# Fitting a minibinder to the strand and loop surface of lambda NinG

The binder covered a patch of bacteriophage lambda NinG protein made of short strands with exposed hydrophobic side chains, a neighbouring glycine-rich loop and a leucine near the C-terminus. It was a helical minibinder of 79 residues. All structures and binding outcomes here were computer predictions, not measurements.

Target sequence: MSTNKLKSRLDTVFAMFVRLRDALPGGAFKCISCGRLLPFEQSDCGHYINRQHMATRFNEKNCNAQCRKCNRFDEGNIQGYRRGLIAKYGEPTVLMLEAMKNQINKISDFEYRAMIDYYRKEVKRLKKEKLIR

Starting binder: DEEVAREIAKALVKLSDLAQKGDYEKGKEAYKKFLVKMRKKGVSPRKVFERLWQLGEKAGDTKFLEMLKKLKKDLKIED

In the starting model, binder helix 1 ran across the patch. Its Glu2 lay against target Leu131, Ala9 against Gly26, and Leu12, Val13 and Ser16 around Leu37, while Asp17 formed a salt bridge with target Arg36. Helix 3 and the following loop reached target Leu24, Lys30 and Leu37.

Substitutions always refer to the binder. Each mutant was made from, and compared with, the best design so far, which I call the template.

## Positions outside the contact surface

As for D1S+K47E+T62E, the binder ended up with about the same predicted binding as before. Position 1 was at the N-terminus, 47 in helix 3 and 62 in helix 4, and none made a steady target contact before or after. The charges changed, but apparently too far from the target to matter. The template stayed as it was.

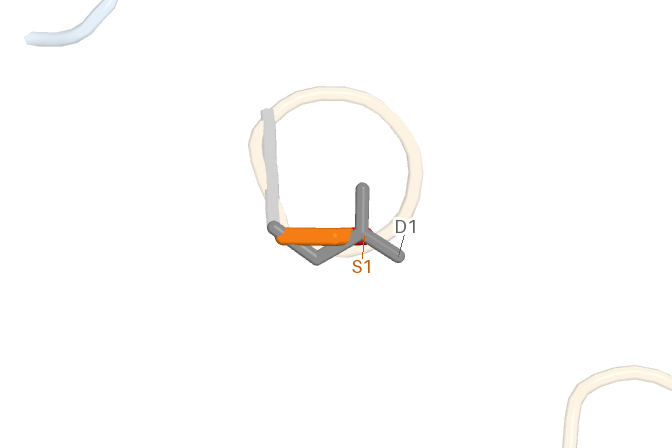
D1S with no target residue close enough to draw; in the close-ups, old side chains are gray, new ones orange and target residues blue. Dashes in these pictures mark polar contacts in a single prediction; the text counts only contacts that most of the models share.

Our model estimated that Y31F left binding essentially unchanged. This substitution removed a hydroxyl from an aromatic ring in helix 2. Neither ring had a lasting contact with the target, so there was no interface hydrogen bond to lose, and Tyr31 was retained.

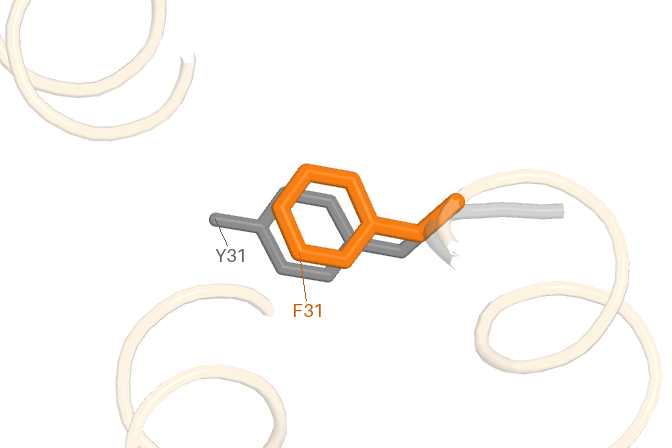
Y31F, with no target residue near enough to be drawn.

## Along helix 1

A5H+A9L+D17T appeared, in the prediction, to impair binding severely. The mutant could not be placed on the target with confidence. In the template, binder Ala5 had grazed Pro25, Gly26 and Leu131, Ala9 had rested on Gly26, and Asp17 had paired with Arg36. Glycine lets a helix approach very closely, so larger side chains may have held it off. Losing the salt bridge could also have contributed, and the set was discarded without separating these effects.

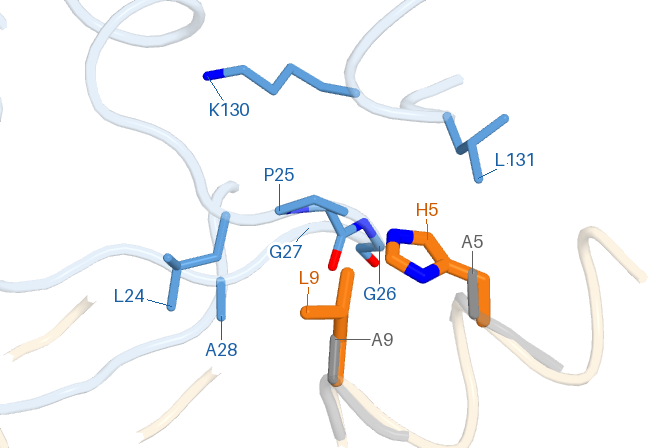
A9L and A5H laid onto the template's pose, beside target Leu24 to Ala28, Lys130 and Leu131.

Think of S16L as a large downgrade to predicted binding. Binder Ser16 had packed against target Leu37, and with leucine there the model found no reliable docking arrangement. Pairing two leucines sounds attractive, but a hydrophobic side chain only helps if its shape fits. Serine probably suited the local geometry better, and it stayed.

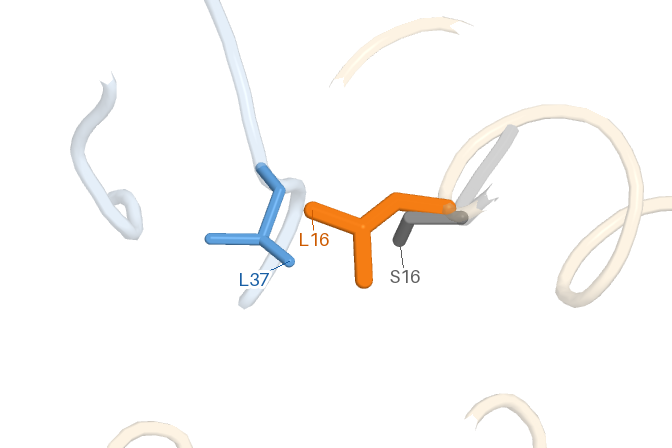
S16L overlaid on the template's pose next to target Leu37.

As for I8F+K10L+K70R, the binder ended up binding better in the prediction, and this mutant became the template. None of these positions, 8 and 10 in helix 1 and 70 in helix 4, held a steady target contact in either form. The gains came nearby: binder Ala5 now packed on Leu131, and Arg6 hydrogen-bonded to the backbone of Gly26 and Gly27. The substitutions may have adjusted how helix 1 sat, but no single one could be credited.

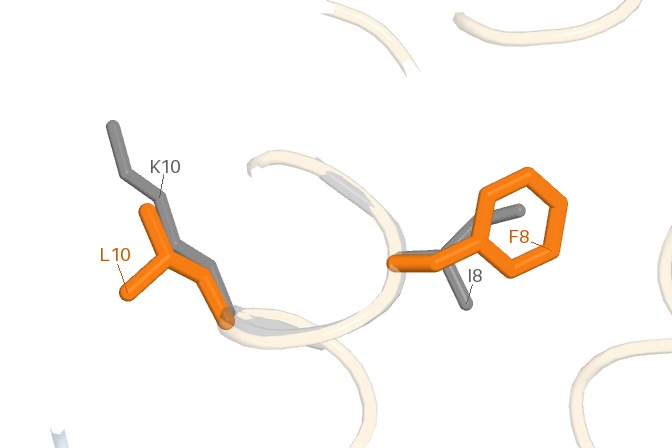
I8F and K10L, with no target residue within drawing range.

Our model estimated that A5S+A9H+A59L greatly diminished binding. No convincing complex emerged, so the template was kept. All three alanines had sat close to the target: Ala5 on Leu131, Ala9 on Gly26 and Gly27, and Ala59, in helix 3, on Leu37 with a backbone hydrogen bond to Lys30. Crowding was a plausible cause, although this mutant could not show where it arose.

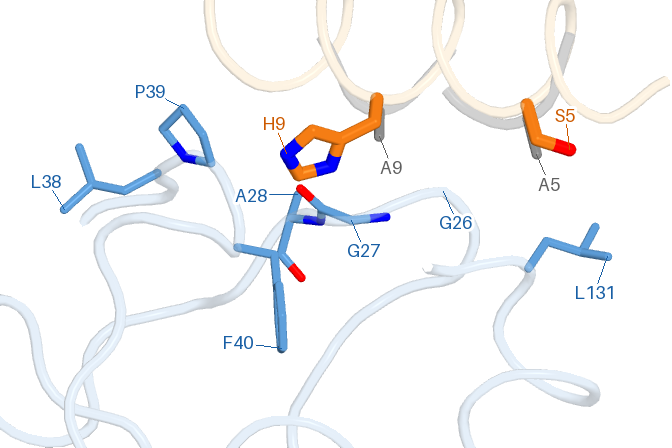
A9H and A5S placed on the template's pose, near target Gly26 to Ala28, Leu38 to Phe40 and Leu131.

## Helix 3 and the patch around Leu24 and Leu37

K58Q appeared to improve modelled binding, and it was carried forward. Both lysine and glutamine at this helix 3 position packed on target Leu24, and the mutant gained a backbone hydrogen bond from binder Gly60 to target Lys30. Glutamine is shorter and uncharged. My inference is that it let the end of the helix settle closer, perhaps also easing repulsion from Lys30.

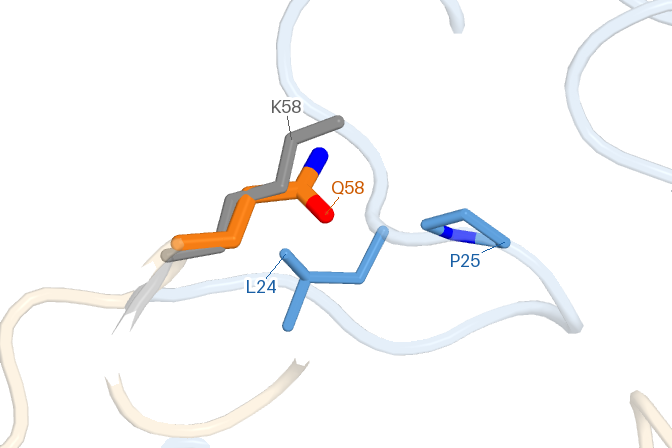
K58Q beside target Leu24 and Pro25.

Think of L12I+S16L+A59F as a major downgrade in predicted binding. The original residues had all touched target Leu37, two from helix 1 and one from helix 3, and the mutant had no dependable bound structure. S16L had already been damaging alone on an earlier template and might have sufficed here. That left the effects of the β-branched isoleucine and the bulky phenylalanine unresolved. None was kept.

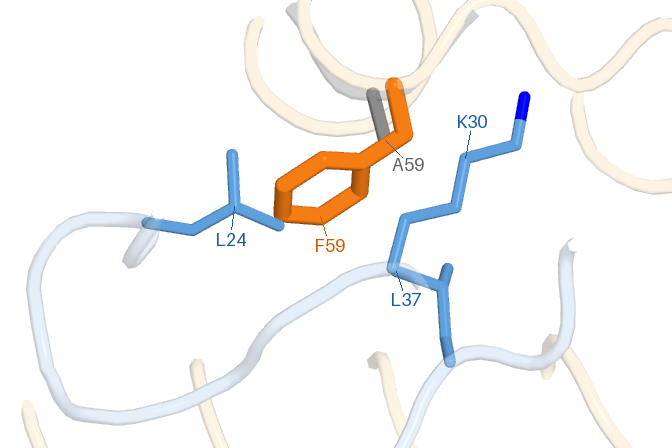
A59F superimposed on the template's pose, with target Leu24, Lys30 and Leu37.

## The glycine loop and the adjoining strand

As for R6G, the binder ended up with far worse predicted binding. In the template, Arg6 of helix 1 had hydrogen-bonded to the backbone of target Gly26 and Gly27 and formed a salt bridge with Glu41. Glycine only brushed Gly26. Arginine's long, positively charged side chain can serve exposed backbone carbonyls and a carboxylate at once, which probably explained its value. Glycine may also have loosened the helix. Arg6 stayed.

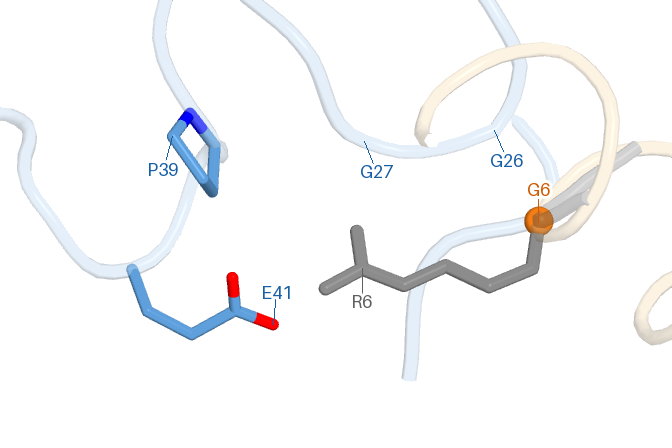
R6G facing target Gly26, Gly27, Pro39 and Glu41.

Our model estimated that E2K+V13H+R51K sharply diminished binding. It gave no trustworthy placement, and the mutant was dropped. Binder Glu2 had packed on Leu131 and Val13 on Leu37, Leu38 and Pro39, whereas Arg51 in helix 3 had no steady contact. A larger, polar histidine on that hydrophobic strand was my main suspect, but the charge reversal at position 2 could not be excluded.

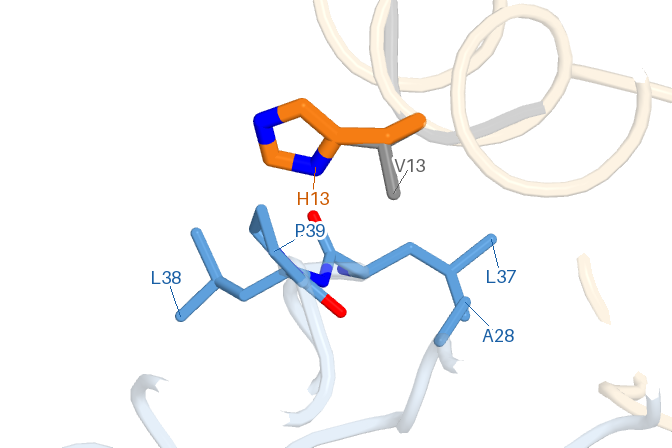
V13H laid over the template's pose, against target Ala28, Leu37, Leu38 and Pro39.

S16W appeared to impair predicted binding, plainly but less drastically than S16L had. Tryptophan kept the contact with target Leu37 and also reached Lys30. However, binder Ala59 and Asp61 both lost their packing on Leu37, suggesting that the ring gained its place at their expense. Size alone could not explain why the smaller leucine had fared worse, and the templates also differed. Serine was again retained.

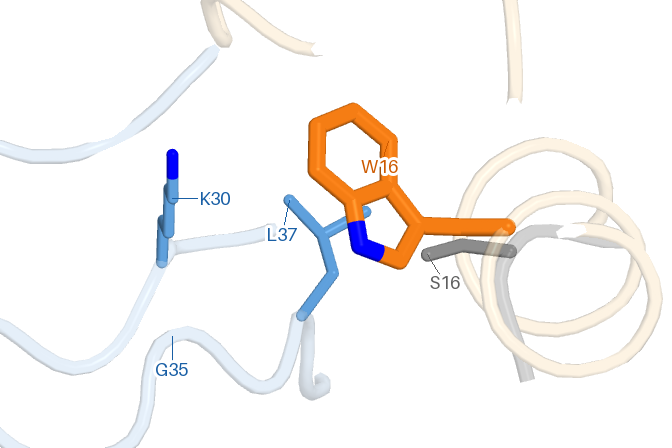
S16W among target Lys30, Gly35 and Leu37.

Think of R6H+V13L+L55A as a steep downgrade to computed binding. The model could not settle on a complex, so the template stood. The substitutions replaced the arginine that held the glycine loop and Glu41, enlarged the valine on Leu37 to Pro39, and trimmed a helix 3 leucine that had lightly touched Leu24 and Pro25. Any of these could have contributed.

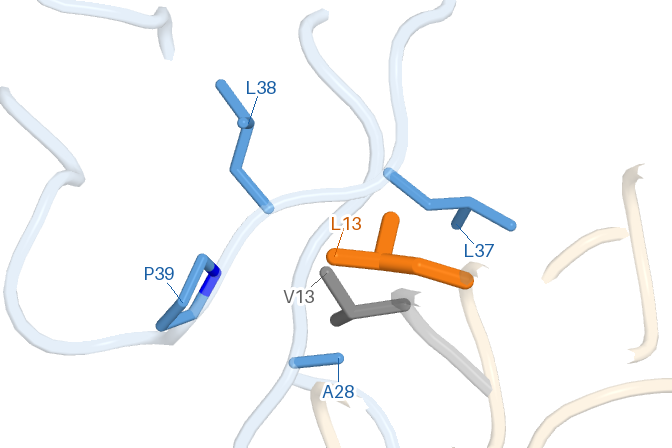
V13L near target Ala28, Leu37, Leu38 and Pro39.

As for A5S alone, the binder ended up binding worse in the model. Like alanine, serine packed on target Leu131, and it even added a hydrogen bond to the Gly26 backbone, so the contacts did not explain the loss. A hydroxyl gives up water when buried, and serine favors helices less than alanine does. Either cost might have outweighed the new bond. Ala5 was kept.

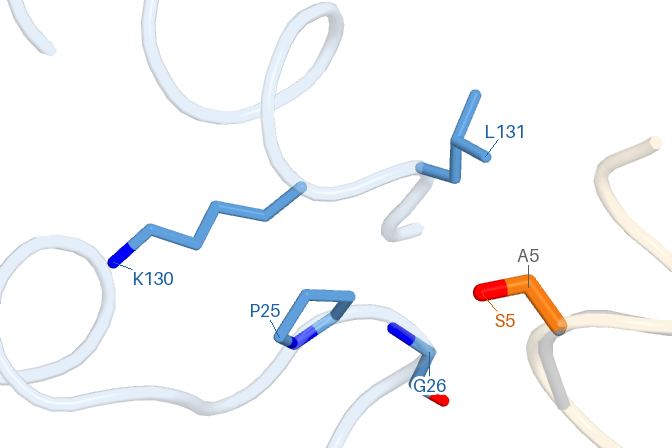
A5S next to target Pro25, Gly26, Lys130 and Leu131.

Our model estimated that R6H alone diminished binding, though less than R6G. Histidine kept a hydrogen bond to the target's Gly26 backbone but lost the Gly27 bond and the Glu41 salt bridge. Being shorter and mostly neutral, it seemed to do only part of arginine's job, and it was not adopted. This milder loss suggested that V13L or L55A had added to the damage in the earlier triple mutant.

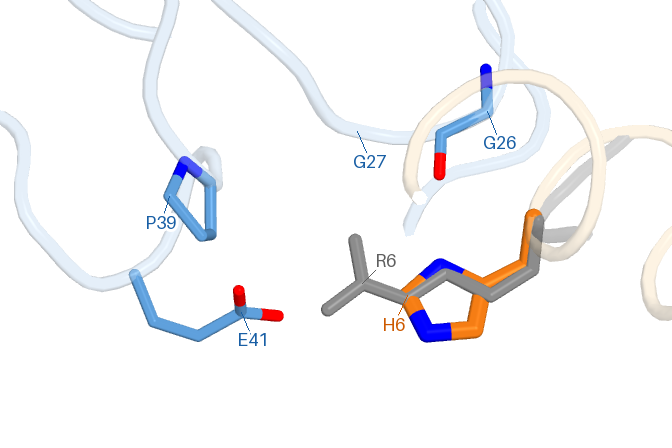
R6H with target Gly26, Gly27, Pro39 and Glu41.

A9Y+V13N+D61L appeared to impair predicted binding heavily. No credible binding mode was found, and the template was unchanged. Tyrosine replaced the small Ala9 over target Gly26 and Gly27, polar asparagine replaced Val13 on the hydrophobic strand, and leucine replaced Asp61, a loop residue that had packed on Leu37. Crowding and lost hydrophobic contact were both plausible, but could not be told apart.

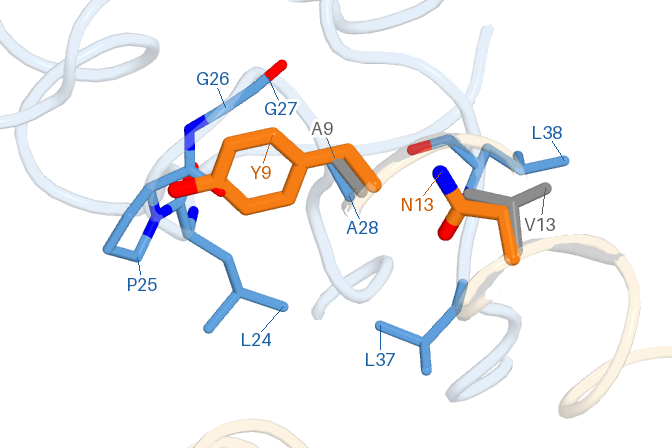
A9Y and V13N set onto the template's pose, beside target Leu24 to Ala28, Leu37 and Leu38.

## The contact with Leu131

Think of E2I as an upgrade to predicted binding, and one that was kept. At the start of helix 1, both glutamate and isoleucine packed on target Leu131. The partner was the same but the chemistry differed: a fully hydrophobic side chain probably suited the leucine better than one ending in a carboxylate that prefers water.

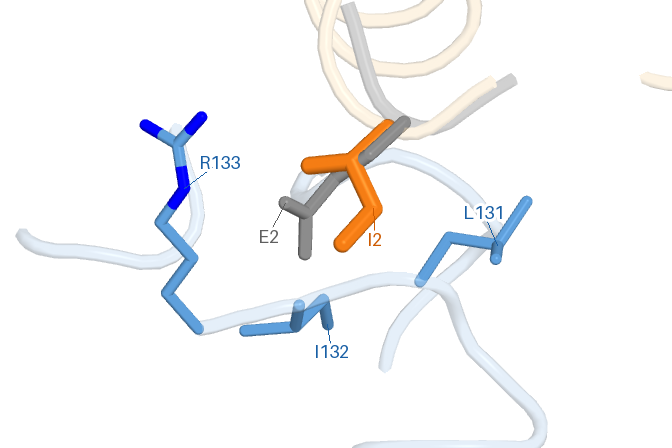
E2I beside target Leu131, Ile132 and Arg133.

## What the NinG surface favored

The best design overall carried E2I+I8F+K10L+K58Q+K70R. It was predicted to bind far better than the starting binder, with a confidently modelled interface.

Final binder: DIEVAREFALALVKLSDLAQKGDYEKGKEAYKKFLVKMRKKGVSPRKVFERLWQLGEQAGDTKFLEMLKRLKKDLKIED

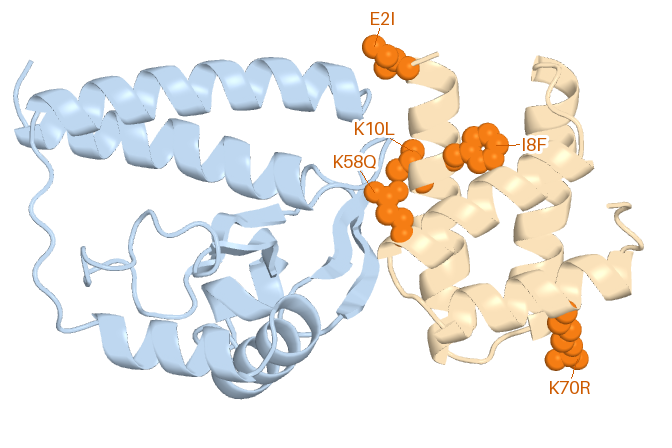
The whole final complex, with the target pale blue, the binder pale orange and side chains that differ from the start as orange spheres.

The predictions favored hydrophobic contact with target Leu131, supplied by binder Ile2 and Ala5. They also favored arginine at position 6, which in the final model bonded to the Gly27 backbone and paired with Glu41. Ala9 lay directly over Gly26 and Gly27 and probably needed to stay small, although it was only ever changed alongside other residues.

Target Leu37 was the centre of the patch, surrounded by binder Leu12, Val13, Ser16, Ala59 and Asp61. Serine was preferred at 16, and compact, nonpolar valine looked the safest choice at 13, with the same caveat as for Ala9. On helix 3, Leu55 covered target Pro25, neutral Gln58 was favored over lysine against Leu24, and Ala59 touched Leu24 while bonding to Lys30 through its backbone.

For this target, the predictions argued against shortening Arg6, putting leucine or tryptophan at 16, or trading Ala5 for serine to gain a hydrogen bond. More tentatively, they discouraged bulk at 9 and 59 and polar side chains at 13. They favored keeping the close fit around the glycine loop and Leu37 while refining its edges.